Scientist: How does this starting minibinder sit on its target, a DUF3558 domain-containing protein from Amycolatopsis?

Target: MPALPRTVVAAALVVSGCTSTVSGVAGPATRPSSEPPELPARQRELPLRDADPCALLTSAQLDQLGENGAPRRLPEDSQRDGPTCAFDVDARPPTYTYYLEVIGNADIEDWRTGAHRRASMVQQPVAVPGFPALVNYAPSEGIQDCETLVGVAQGQTLRAQMAPDDRSFTQQQLCDMATNVAKLAVQTLETLK

Starting design: MFERYYDYYRRFEPPGYRPFRDFLFRLLRSGEIDFDEYIELNREGRRYLVRRGYLDPDYYYYR

A model of the two together, with the target as the first chain:
Amino acid sequence: MPALPRTVVAAALVVSGCTSTVSGVAGPATRPSSEPPELPARQRELPLRDADPCALLTSAQLDQLGENGAPRRLPEDSQRDGPTCAFDVDARPPTYTYYLEVIGNADIEDWRTGAHRRASMVQQPVAVPGFPALVNYAPSEGIQDCETLVGVAQGQTLRAQMAPDDRSFTQQQLCDMATNVAKLAVQTLETLK
Amino acid sequence: MFERYYDYYRRFEPPGYRPFRDFLFRLLRSGEIDFDEYIELNREGRRYLVRRGYLDPDYYYYR
């Protein structure tokens, strides 16, 4: 009983809208699920291009996340879109690693509709206060990881990824964890300007 | 399967659990291995590194 009434907010429109928006939105109905809605505008620009990805989480934030050891810079041959740091949560199973990636040559729009968009990926808008953001994952090979992309500045994207070492997590949990890291990194990035 | 990937990794990297896990994750992202292979290779890597003294056997158990 409890969860159903919350969708009622749009009952007057949503019930008719559900039946009519699902079917009645003829033009965009050809591929409504394959293209995400427009993202909100950035409230400000947070330059990312020169940021050290290993400095984007403070020691307090690392403690909150359960990081075990020290931030670990990935080598340049890691097949990443920019400088990347690993943050390991691996003192006890289930083990996993967060990655933060500084992408200095692509805007978040490139994932939404541009050169980084891939038909095999599910993309969903997500709330990161002040910035456009997307969760992004590939469901075709089962639950593996999730990333949250944040459009921190024009032509610059922060990628936060949650990468588990087993199948202990649901897709939603992975994406929520990636989004939490993205929010923490944005908070830190705001202090570094 | 493990020996091939570990031998290739060792040509370019010192022994270490987290760097090997990064290498395996790169192979997963590129599609050379699937997630079940990633899990098994990572598990085998931990066991091997413990046997060789590069990883504390208590790594999984908080003390």

Colleague: Structures and outcomes here are computed predictions, not measurements. The binder's second helix lies across the target's strands: R18 and R21 pair with target D88 and D90, D22 with target R72, and F25 rests on target Y99, Q161 and A163. Its third helix meets the target's P164 to R167 stretch. Residues numbered above 63 always belong to the target.

Scientist: What happens with F35L and Y62E?

Colleague: Predicted binding is much weaker, and no reliable pose emerges. F35 lies against target Q144, P164, D166 and R167, while Y62 has no lasting contact. Shorter, branched leucine may fit that surface poorly, though the substitutions aren't separated.

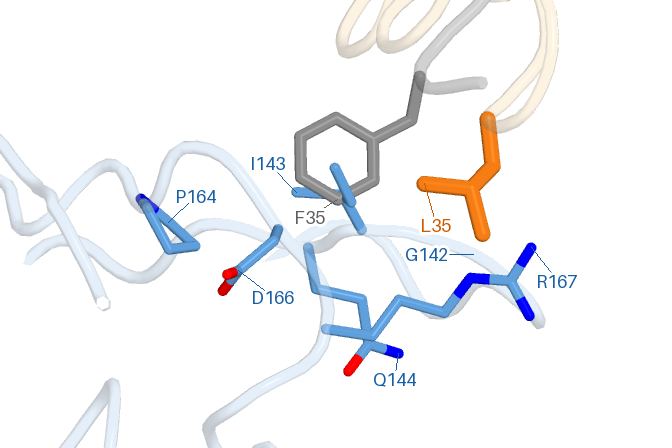
F35L near target Q144, P164, D166 and R167, with the old side chain gray, the new orange and target residues blue. Each close-up shows one of several predicted models, with close polar atoms joined by dashes; only those that persist from model to model count as bonds in the text.

Scientist: And R21Y with F35V?

Colleague: They are expected to hurt badly, leaving the placement uncertain. Tyrosine cannot replace R21's salt bridges to target D88, D90 and D165, and valine has less reach than F35. Either could be responsible.

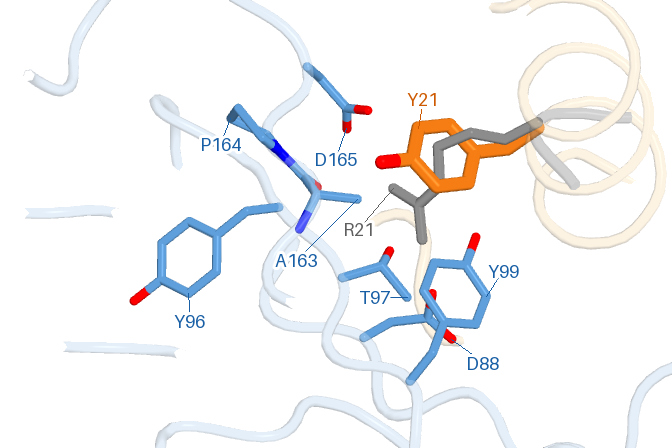
R21Y overlaid on the earlier pose, near target D88, T97 and D165.

Scientist: What about R18S and F25T?

Colleague: The modelled interaction gets far weaker, without a dependable pose. R18 bridges target D88 and D90 and hydrogen-bonds to N68's backbone, while F25 covers Y99 and A163. Both replacements are probably too small for those jobs.

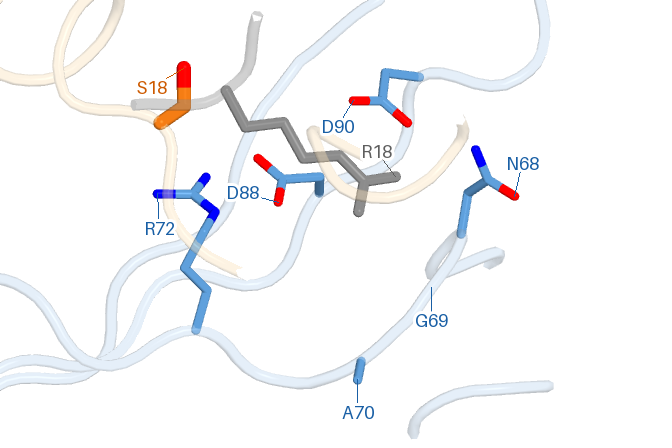
R18S overlaid on the earlier pose, near target N68, D88 and D90.

Scientist: How does the candidate with F25H and F35M fare?

Colleague: Predicted binding is stronger, and it becomes the reference. H25 keeps a ring against target Y99 and A163 and adds hydrogen bonds to Y99 and D165. Flexible M35 retains the packing on P164, D166 and R167. A polar ring plausibly suits this partly polar patch, but neither substitution earns the credit alone.

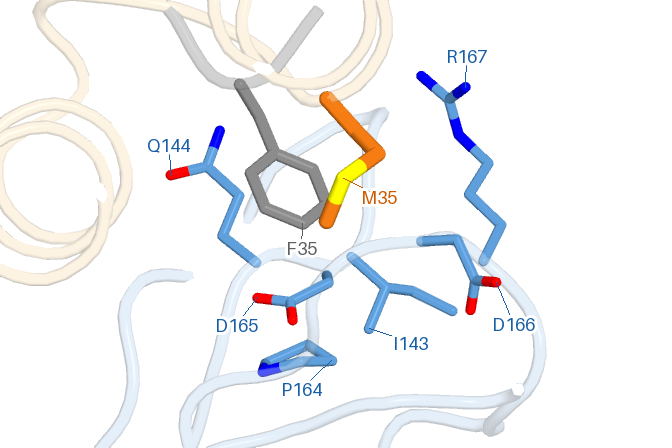
F35M beside target P164, D166 and R167.

Scientist: From there, R29N and M35N?

Colleague: That pair is expected to hurt greatly, and no convincing pose remains. In the reference, R29 forms a salt bridge with target E147. Short, neutral asparagine offers neither that charge nor methionine's nonpolar packing.

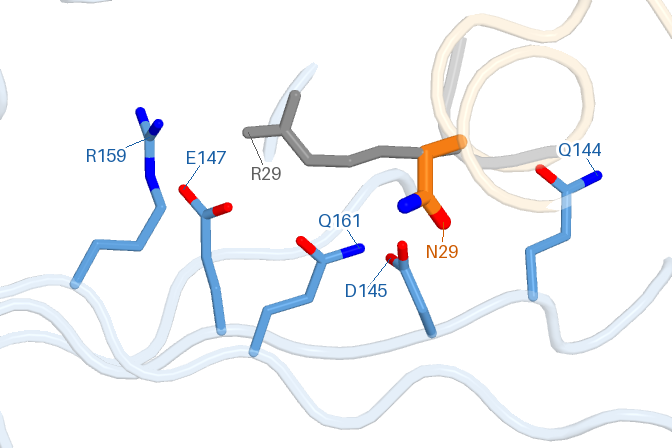
R29N overlaid on the earlier pose, near target E147 and R159.

Scientist: R21F together with R29K?

Colleague: Predicted binding is far weaker, with the pose unresolved. Lysine keeps the charge facing target E147, whereas phenylalanine removes the one facing D88, D90 and D165. I suspect position 21, given the tyrosine candidate, but R29K may contribute.

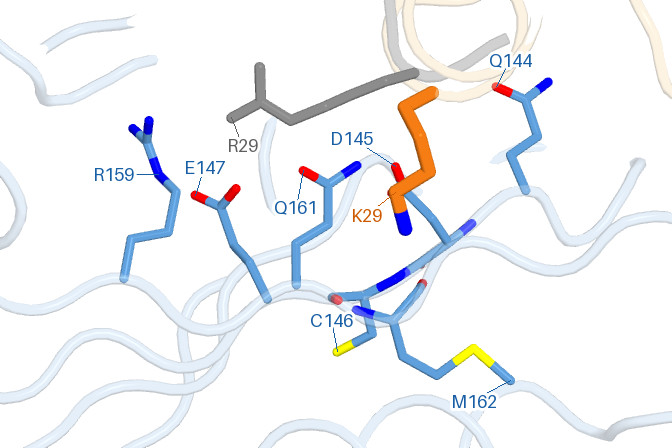
R29K overlaid on the earlier pose, near target E147 and R159.

Scientist: What do D22H and L28Q do?

Colleague: The modelled interaction gets much weaker and has no trustworthy pose. D22 pairs with target R72 and hydrogen-bonds to Y99, so losing its negative charge is a likely cost. L28 only grazes target Q144, though glutamine could disturb the binder's own packing.

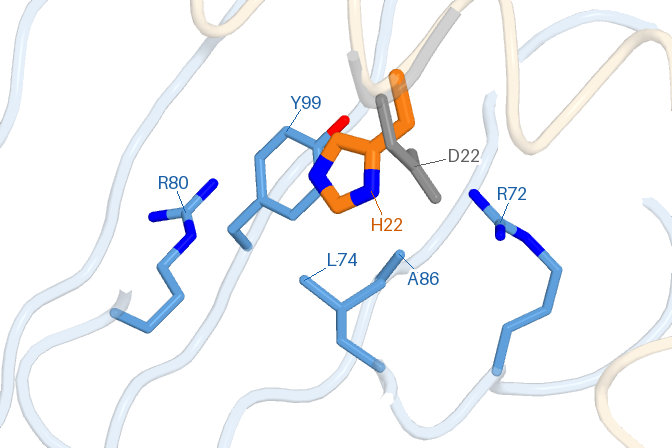
D22H overlaid on the earlier pose, near target R72 and Y99.

Scientist: And R18W with Y60H?

Colleague: They are expected to hurt severely, and the binder finds no clear position. Tryptophan supplies bulk but no charge for R18's partners, target D88 and D90. Replacing Y60 may also disturb its packing on target T95.

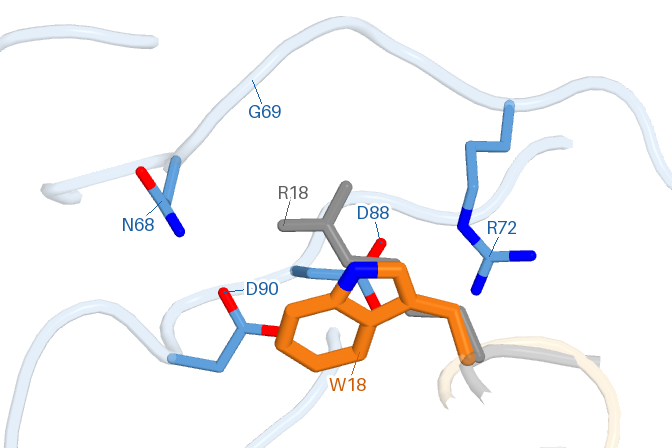
R18W overlaid on the earlier pose, near target R72, D88 and D90.

Scientist: How about F12W and R21K?

Colleague: Predicted binding is essentially unchanged, so the reference stays. F12 only brushes target D77, and W12 makes no lasting contact. K21 keeps the salt bridge to target D165 but loses D88 and D90, and H25's hydrogen bonds disappear. Positive charge at 21 seems to matter more than arginine's full network.

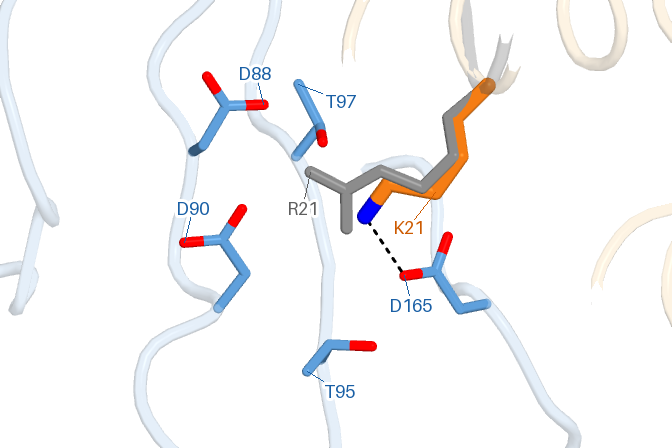
R21K near target D88, D90 and D165.

Scientist: What comes of L28V and Y38F?

Colleague: The modelled interaction gets stronger, making this candidate the reference. V28 packs against target I143, a nonpolar partner, where leucine only skimmed Q144. F38 gives up tyrosine's hydrogen bond to target D165 but still rests against it, and M35 gains contact with Q144. Better packing may explain the pair's gain.

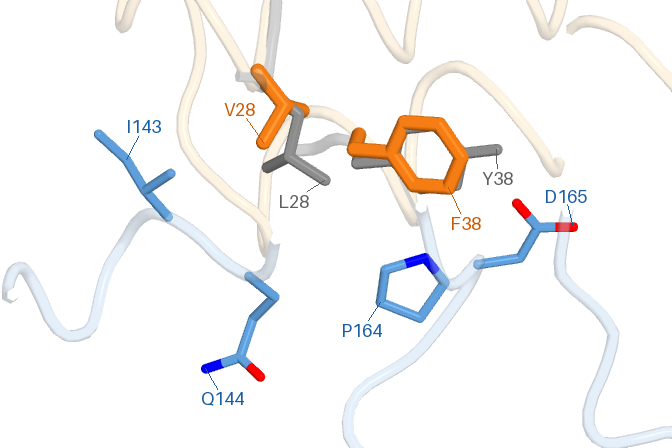
Y38F and L28V near target I143, Q144 and D165.

Scientist: Next, R26E and D58A?

Colleague: Predicted binding is weaker. R26 hydrogen-bonds to target Q79 and packs against it. E26 instead reaches Q79's backbone and forms a salt bridge with R80, but binder R29 loses its bridge to E147, perhaps a poor exchange. Position 58 has no stable contact either way.

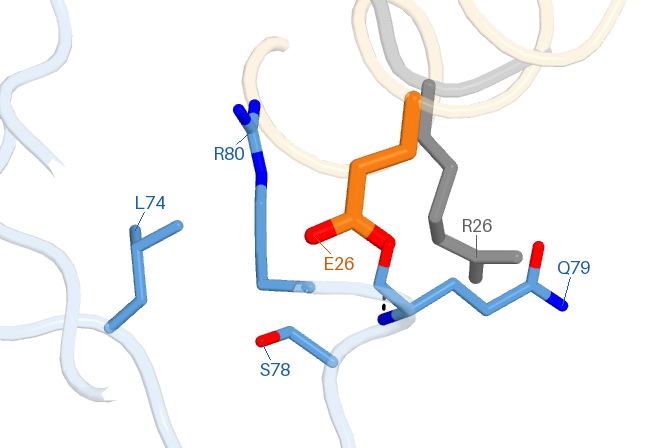
R26E near target S78, Q79 and R80.

Scientist: And R26E paired with S30E?

Colleague: This too is expected to hurt. E26 now only skims the target's S78 to R80 loop, and E30 grazes Q79, where serine had no lasting contact. The R29 bridge to E147 goes again, which points toward the shared R26E without isolating it.

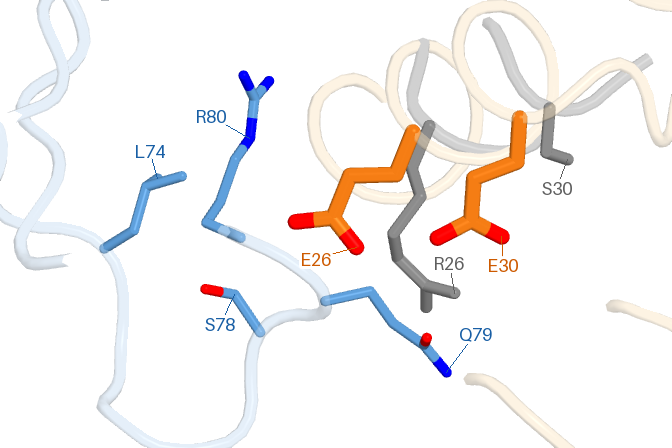
R26E and S30E near target S78, Q79 and R80.

Scientist: What about R18N and D34A?

Colleague: The modelled interaction gets far weaker. N18 merely brushes target R72, losing the salt bridges to D88 and D90 and the hydrogen bond to N68. A34 packs on target G142 just as aspartate does, so the missing arginine is the likelier cause.

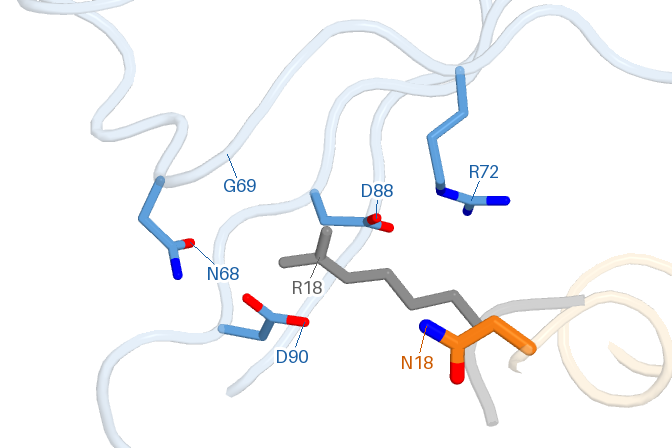
R18N near target N68, R72, D88 and D90.

Scientist: D34Q with M35V?

Colleague: Predicted binding is much weaker, with no credible pose. D34 touches target G142, while M35 makes a backbone hydrogen bond to G142 and lies along Q144 and D165 to R167. Valine probably cannot span that surface, though D34Q may share the blame.

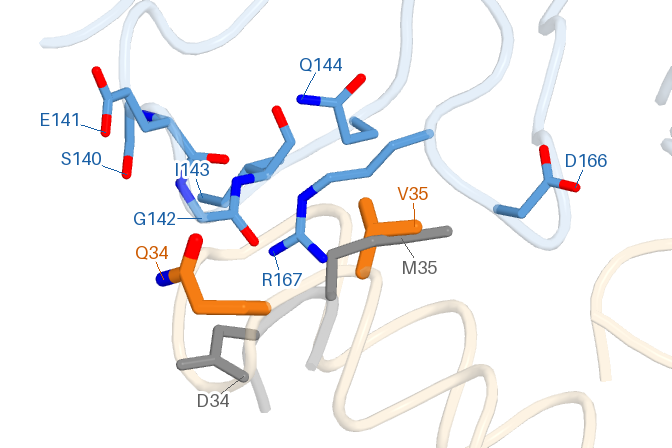
M35V and D34Q overlaid on the earlier pose, near target G142, Q144 and R167.

Scientist: And H25L with F38M?

Colleague: They are expected to hurt considerably. L25 still packs on target Y99 and A163 but cannot form histidine's hydrogen bonds, and M38 only grazes D165, where phenylalanine packs. Those hydrogen bonds also vanish in the R21K candidate without an overall cost, so losing the rings may matter more.

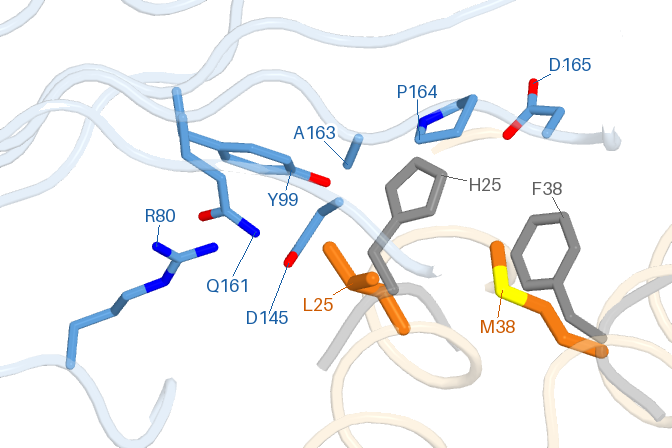
H25L and F38M near target Y99, A163 and D165.

Scientist: Which design comes out best overall?

Colleague: The one carrying F25H, L28V, F35M and Y38F. Its predicted binding is far stronger than the start's, with a confidently modelled interface.

Final design: MFERYYDYYRRFEPPGYRPFRDFLHRLVRSGEIDMDEFIELNREGRRYLVRRGYLDPDYYYYR

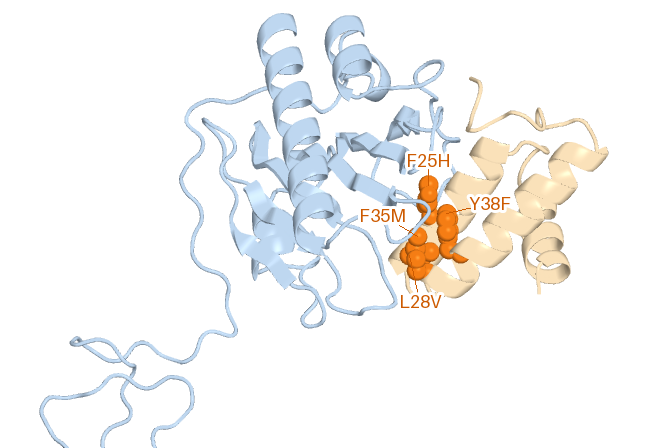
The final complex, with the target pale blue, the binder pale orange and side chains differing from the start as orange spheres.

Scientist: So what does this target want from a binder?

Colleague: The predictions favor positive charge facing its acidic D88, D90 and D165: arginine at binder position 18, and arginine or lysine at 21. Along that same helix, they favor aspartate at 22 for target R72, histidine at 25 against Y99, and arginines at 26 and 29 for Q79 and E147. Packing is best served by valine at 28 against I143, methionine at 35 along Q144 and D165 to R167, and phenylalanine at 38 against D165.

Because the substitutions come in pairs, each preference is an inference. Still, the predictions argue against neutral residues at 18 or 21, glutamate at 26, giving up the rings at 25 and 38, and leucine, valine or asparagine at 35.